# Minibinder variants against a Streptomyces ricin B lectin domain-containing protein

The target is a ricin B lectin domain-containing protein from Streptomyces.

Target sequence: MLKTAAVLAALGGVLGAAAPASAGSGSRSADEATGHLVHAGTGYHLSTWYGANGYAAFIGDPQTWRGLETQWRFSRDRDGVYTIYRERANDSQGGCLTYQPVAAPFYPAGWGEKTAYSQPCNGKAAQDWIVRRAGGATFTISPVKEPGSNLKSTGHLVESQAYGVTVAPHQAGELTDRWHLD

Starting minibinder: REFDYERLDAMSDEELRELHEKMKRKIAANPERFKESREFIKRMQAAADKNPEYAKQLAGVLYIKHGVVLEDL

The predicted pose of the binder on its target:
């Protein structure tokens, strides 16, 4: 069995090779993969604005924001659909990436009106994510509740070295909705 | 120095409002230190004025970005 095939199976059944960088991802199995969730366009990591649940995600420079940066465990629930667990050392609370179609209250209007939060894991549809291969080791992440839309950078710095996160339809040629797992 | 998330999570709304006021004073006294985050801090302060839970998020930014621990407040 090829390492590439194992990573693809763990990331939800999108046909495609896991990047050679799959050796840099945390743990892996046919149904799970763990690592830093890297925004391909910036090299920054998906993070949350606080070390517990209830706070919005952001795309942050991992050196600047290392205290809020975390790994994510992609756990396949069914073909192409994942629960995405927040994984930090010494974080006994845990949490799940959760789609909320509301703005973070401290972002400017239009910078994160539909976004993702870390919330207590509850098994509900807002915590189900469609993961699709997008070329090479990259993939897109869509909420099951809005499957025509992708998790992406807003393109706006909400703070130095920190981009806002939104959920919106893919636009042709766009790379801001591409991710890989390290 | 580490950030004491457990202490912060245990704070009541009244304690978080007190923390928020302490952070406001620290920020106002040190404008050059926090200048890169000025607009973000203003928005977070406005959110924390309405809901003290956002004081936790502001405290996290002050720690990570600006090196302020709870003991400094």

All structures and binding outcomes are computed predictions, and none has been tested by experiment.

## Mutant 1: Tyr5 to leucine, Glu36 to arginine, Phe40 to tyrosine

The starting design is the first parent, meaning the best design so far. This mutant has leucine in place of Tyr5, arginine in place of Glu36 and tyrosine in place of Phe40. Tyr5, in helix 1, packs against target Tyr50 and Gly51 and hydrogen-bonds to the Gly67 backbone. Glu36, in a loop, grazes target Glu159 and Ser160, while Phe40, in helix 3, contacts target Trp49, Phe106, Val158 and Glu159.

The mutant ranks worse and is dropped. It has no reliable modelled pose, so the loss cannot be traced to one swap.

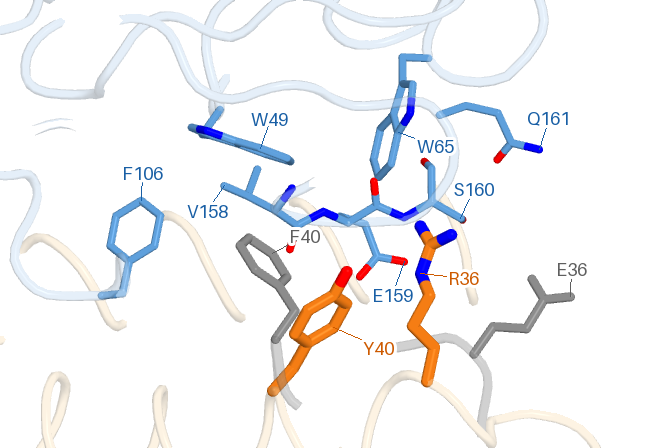
Tyr40 and Arg36 overlaid on the parent's pose near target Trp49, Phe106 and Glu159, with old side chains gray, new ones orange and target residues blue. These views use one predicted model apiece and draw its polar contacts as dashes; the text counts only contacts that most of the models share.

## Mutant 2: Asp9 to glutamate, Gly60 to phenylalanine, Ile64 to alanine

Glutamate replaces Asp9, which hydrogen-bonds to target Tyr50. In helix 4, phenylalanine replaces Gly60, which has no stable contact, and alanine replaces Ile64, which lies against target Trp65, Gly67 and Leu68.

Predicted affinity rises sharply, making this the new parent. Glu9 keeps the hydrogen bond and also packs on Tyr50. Phe60 meets target Trp49, Tyr50 and Phe58, and Ala64 retains Trp65 while forming a backbone-to-backbone hydrogen bond with target Arg66. Binder Tyr5 also gains target Asn90. The new ring plausibly fills an aromatic hollow while the small alanine lets the backbones approach, although no swap is tested alone.

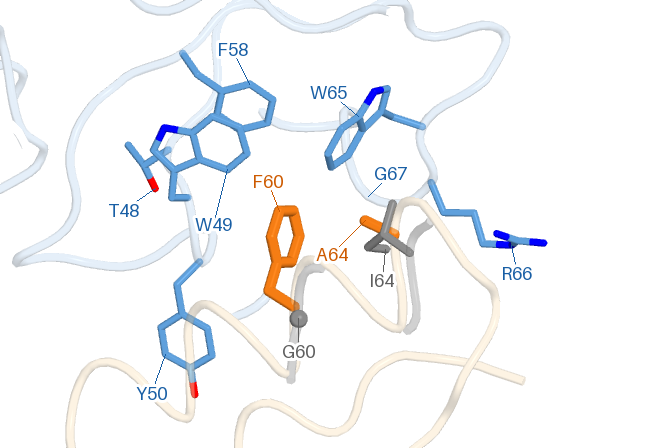
Ala64 and Phe60 in place of isoleucine and glycine, with target Trp49, Tyr50, Phe58, Trp65 and Arg66.

## Mutant 3: Phe40 to tyrosine, Glu53 to aspartate

Tyrosine takes the place of Phe40, which sits among target Trp49, Phe106, Val158 and Glu159. Aspartate takes the place of Glu53 in helix 4, which hydrogen-bonds to target Tyr55 through both backbone and side chain.

The pair is predicted to weaken binding greatly, and the parent stands. Tyr40 loses Val158, and Asp53 keeps only the backbone bond. A hydroxyl may suit this largely nonpolar site poorly, or the shorter acid may fall short of Tyr55.

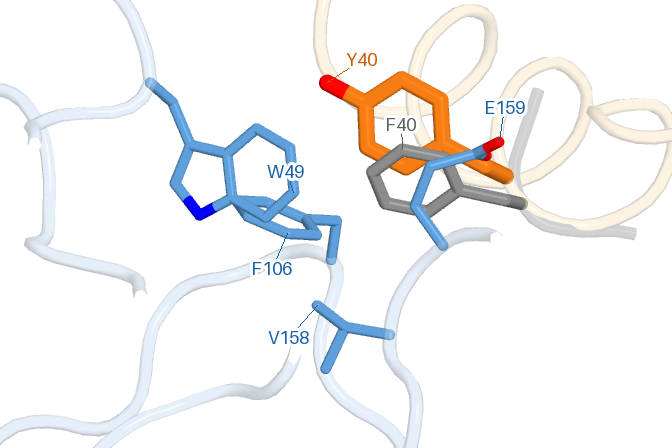
Tyrosine in place of Phe40, with target Trp49, Phe106, Val158 and Glu159.

## Mutant 4: Tyr63 to phenylalanine

The single swap is phenylalanine in place of Tyr63, a helix 4 residue that packs on target Arg66 and bonds to it through the backbone.

Predicted affinity is essentially unchanged, so the parent is kept. Phe63 still rests against Arg66, though without the backbone bond. The hydroxyl appears to contribute little.

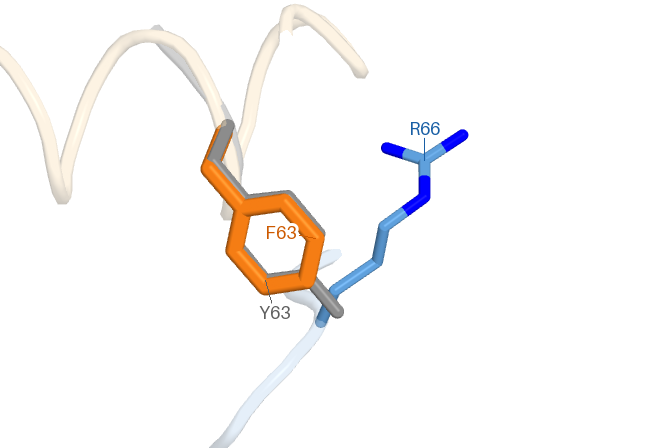
Phenylalanine in place of Tyr63, beside target Arg66.

## Mutant 5: Tyr5 to phenylalanine

Phenylalanine stands in place of Tyr5, which in this parent touches target Tyr50, Gly51 and Asn90 and hydrogen-bonds to the Tyr50 backbone.

The swap is expected to reduce affinity and is not kept. Phe5 retains Tyr50 and Asn90 but loses Gly51 and the hydrogen bond, and binder Phe3 loses its contact with Tyr50. The hydroxyl probably helps anchor this end of the binder.

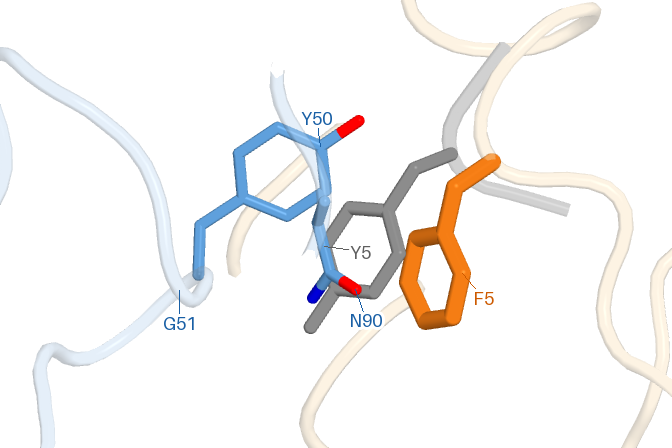
Phenylalanine in place of Tyr5, with target Tyr50, Gly51 and Asn90.

## Mutant 6: Tyr5 to valine

Valine in place of Tyr5 puts a small, branched side chain where the ring meets target Tyr50, Gly51 and Asn90.

This mutant also ranks worse than the parent and is set aside. Val5 only brushes Tyr50. Like phenylalanine, valine offers no side-chain hydrogen bond, and it seems too short to preserve the packing.

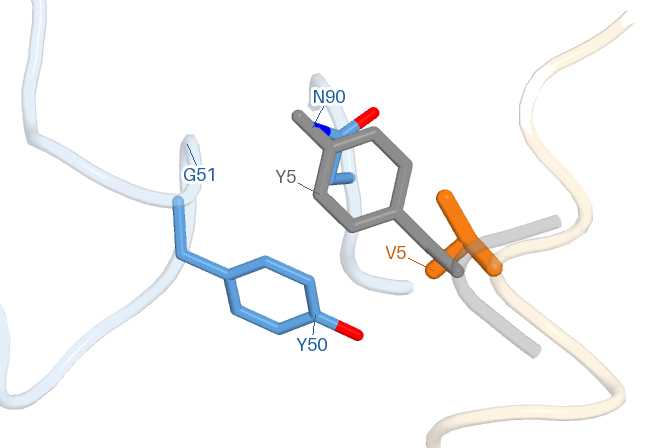
Valine in place of Tyr5, with target Tyr50, Gly51 and Asn90.

## Mutant 7: Leu8 to glutamine, Lys56 to threonine, Lys65 to arginine

Glutamine replaces Leu8 in helix 1, and threonine and arginine replace Lys56 and Lys65 in helix 4. Leu8 and Lys56 both pack on target Tyr50, while Lys65 lies against target Trp65 and hydrogen-bonds to Ser160 and Gln161.

Predicted affinity falls steeply, and the swaps are discarded. No dependable pose emerges. Less nonpolar cover for Tyr50 is one possible cause, but the bulkier arginine could also contribute.

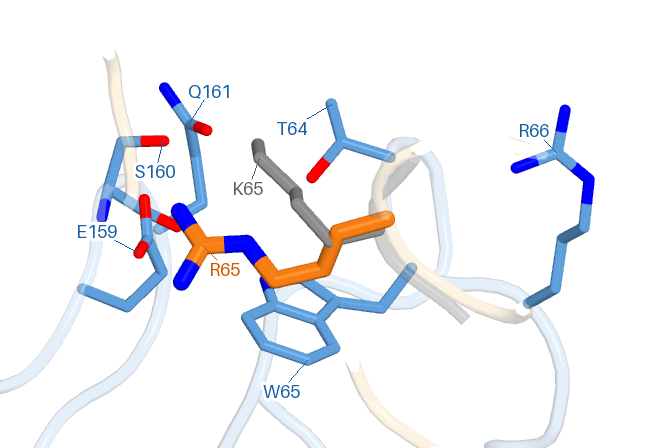
Arginine in place of Lys65, overlaid on the parent's pose near target Trp65, Glu159, Ser160 and Gln161.

## Mutant 8: Arg43 to glutamine

Glutamine is placed at Arg43 in helix 3. The arginine packs on target Phe106 and Pro108 and hydrogen-bonds to the Phe106 backbone.

This one swap ranks far worse, leaving the parent in place. Gln43 still touches Phe106 but loses Pro108 and the hydrogen bond. Arginine's length and guanidinium group likely let it cover this loop and reach its backbone at once.

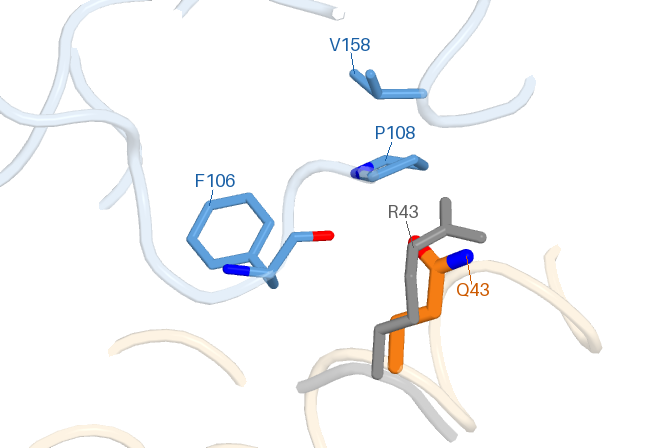
Glutamine in place of Arg43, with target Phe106, Pro108 and Val158.

## Mutant 9: Phe40 to methionine, Gln57 to phenylalanine

Methionine replaces Phe40 at its site beside target Trp49, Phe106, Val158 and Glu159. Phenylalanine replaces Gln57, which extends from helix 4 to target Trp49, Tyr55 and Phe106.

The combination is expected to reduce affinity greatly and is dropped. Its placement on the target is uncertain. Methionine may fill the site less well than a flat ring, or Phe57 may crowd its aromatic neighbours.

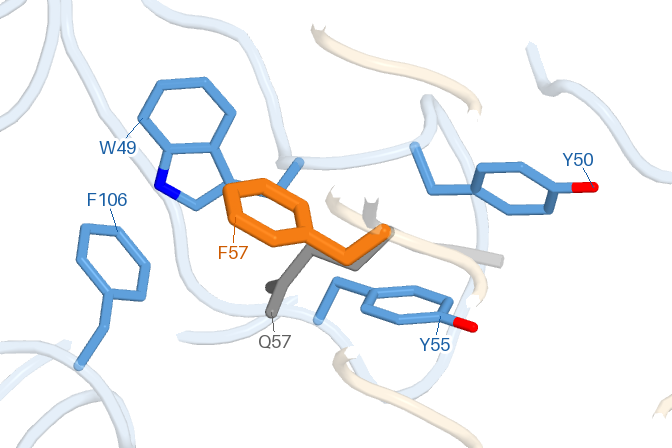
Phenylalanine in place of Gln57, with target Trp49, Tyr50, Tyr55 and Phe106.

## Mutant 10: Tyr54 to phenylalanine, Gln57 to lysine

In helix 4, phenylalanine replaces Tyr54, which contacts target Tyr55 and Pro105. Lysine replaces Gln57, the neighbour of target Trp49, Tyr55 and Phe106.

A large fall in predicted affinity follows, and the parent remains. The model settles on no trustworthy pose. Burying a charge at position 57 could be costly, though the missing hydroxyl at 54 may also matter.

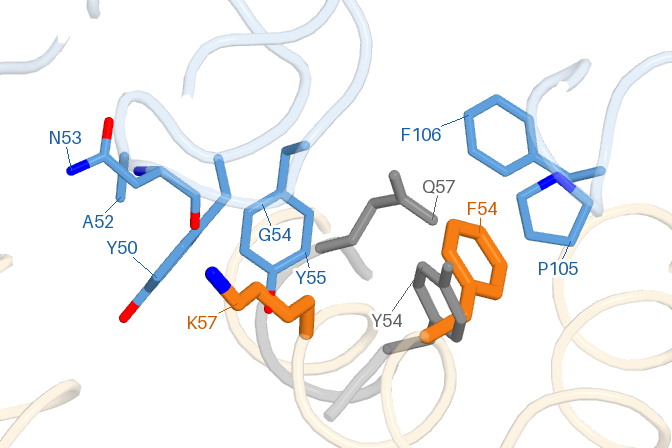
Lys57 and Phe54 in place of glutamine and tyrosine, overlaid on the parent's pose near target Tyr50, Tyr55, Pro105 and Phe106.

## Mutant 11: His66 to phenylalanine

Phenylalanine goes in place of His66, a helix 4 residue with no persistent target contact.

The swap is predicted to strengthen binding, and the mutant becomes the parent. Phe66 only skims target Arg66, and binder Lys65 loses its hydrogen bond to target Gln161. These contacts do not explain the gain.

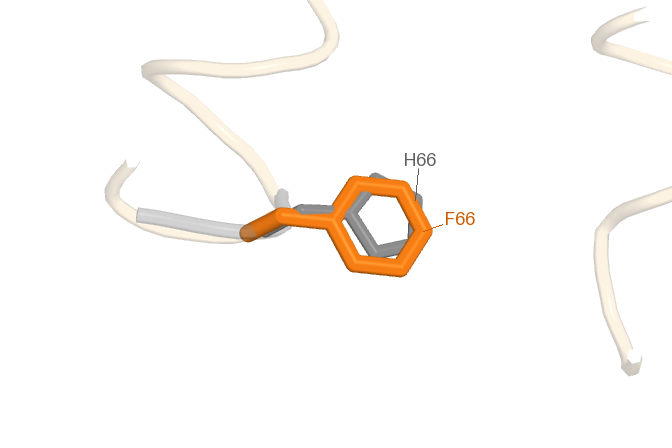
Phenylalanine in place of His66, with no target residue close enough to be drawn.

## Mutant 12: Phe3 to isoleucine, Gln57 to histidine, Phe60 to lysine

Isoleucine replaces Phe3, a loop residue resting on target Tyr50. Histidine replaces Gln57, beside target Trp49, Tyr55 and Phe106, and lysine replaces Phe60, beside target Trp49, Tyr50 and Phe58.

The mutant ranks far worse and is not carried forward. No pose is well defined. Removing two rings from around Tyr50 and introducing a charge there may be responsible, but the effect of His57 cannot be separated.

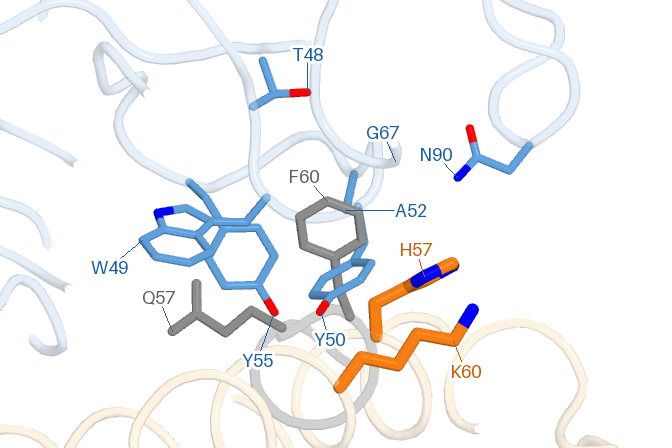
His57 and Lys60 in place of glutamine and phenylalanine, with target Trp49, Tyr50, Tyr55 and Gly67.

## Mutant 13: Gln45 to isoleucine, Ala47 to valine, Val69 to threonine

In helix 3, isoleucine replaces Gln45 and valine replaces Ala47, while threonine replaces the loop residue Val69. Only Ala47 has a consistent contact, with target Pro105.

Together the swaps are expected to enhance affinity, and all pass into the parent. Val47 reaches target Phe106 as well as Pro105, whereas Ile45 and Thr69 still make no lasting contact. Binder Phe40 gains target Trp65, and binder Phe60 loses target Phe58. Fuller hydrophobic packing by valine is a plausible reason, though it is not isolated.

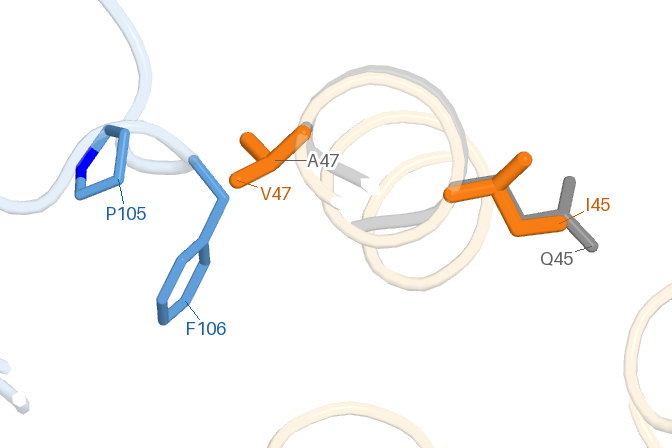
Val47 and Ile45 in place of alanine and glutamine, with target Pro105 and Phe106.

## Mutant 14: Leu8 to lysine, Arg43 to alanine

Lysine replaces Leu8, which packs on target Tyr50. Alanine replaces Arg43, which covers target Phe106 and Pro108 and bonds to the Phe106 backbone.

The pair is predicted to weaken binding severely and is discarded. No convincing pose is found. Since glutamine at position 43 is already very costly, losing the arginine may suffice, leaving the effect of Lys8 unknown.

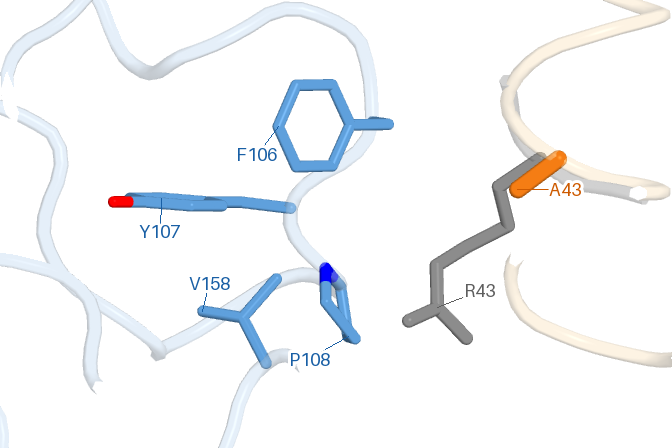
Alanine in place of Arg43, with target Phe106, Tyr107, Pro108 and Val158.

## Mutant 15: Lys50 to glutamate, Glu53 to lysine

Glutamate replaces binder Lys50 in helix 3, which has no regular target contact. Lysine replaces Glu53, which in this parent bonds to target Tyr55 only through its backbone.

Predicted affinity rises, and both swaps are kept. Lys53 preserves that bond, packs on Tyr55 and adds a hydrogen bond to the backbone of target Gly54, while Glu50 gains no contact. A long chain ending in a hydrogen-bond donor seems to suit this loop, although Glu50 may help indirectly.

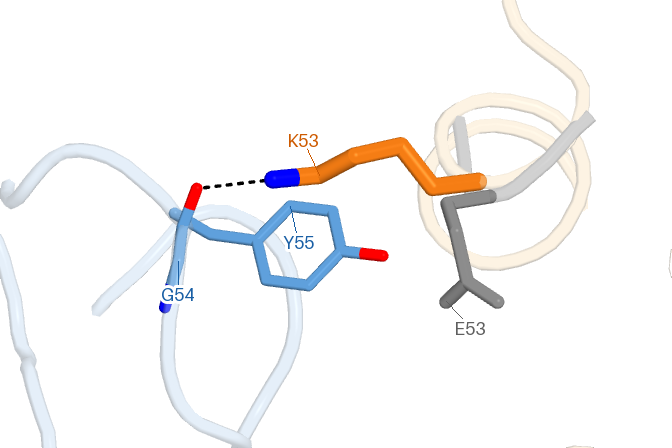
Lysine in place of Glu53, with target Gly54 and Tyr55.

## The resulting design

Mutant 15 is the best design overall, combining its swaps with those of mutants 2, 11 and 13. It ranks far better than the start, and its interface is predicted with confidence.

Final sequence: REFDYERLEAMSDEELRELHEKMKRKIAANPERFKESREFIKRMIAVADENPKYAKQLAFVLYAKFGVTLEDL

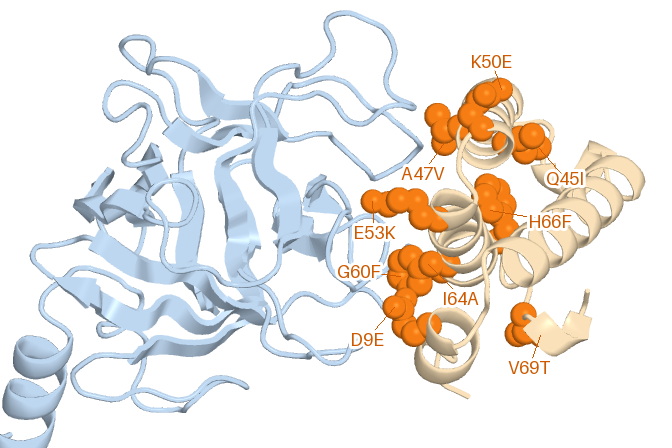
The final complex, with the target pale blue, the binder pale orange and side chains that differ from the start shown as orange spheres.

## What the predictions favor

The predictions favor close packing on the target's aromatic loop residues, supported by hydrogen bonds to its backbone. Target Tyr50 is surrounded by binder Phe3, Tyr5, Leu8, Glu9, Lys56 and Phe60, and position 5 appears to need both ring and hydroxyl. Target Trp49 and Phe106 are bridged by binder Phe40 and Gln57. The target's Pro105 to Pro108 loop takes a long hydrogen-bond donor at binder position 43, a small hydrophobic residue at 47, and packing from Met44 and Tyr54.

Along helix 4, the favored designs pair an aromatic ring at 60 with a small residue at 64, beside target Trp65 and Arg66. Binder Lys53 and Lys65 donate hydrogen bonds to the target's Gly54 and Ser160 loops, and either tyrosine or phenylalanine serves at 63. Phenylalanine is preferred to histidine at 66, for reasons the contacts leave open.

The clearest changes to avoid are shortening Arg43 and removing the Tyr5 hydroxyl. Replacing Phe40 or Gln57, or making Leu8 or Phe60 polar, also accompanies lower predicted affinity, but those swaps occur only in combinations, so the evidence against each is weaker.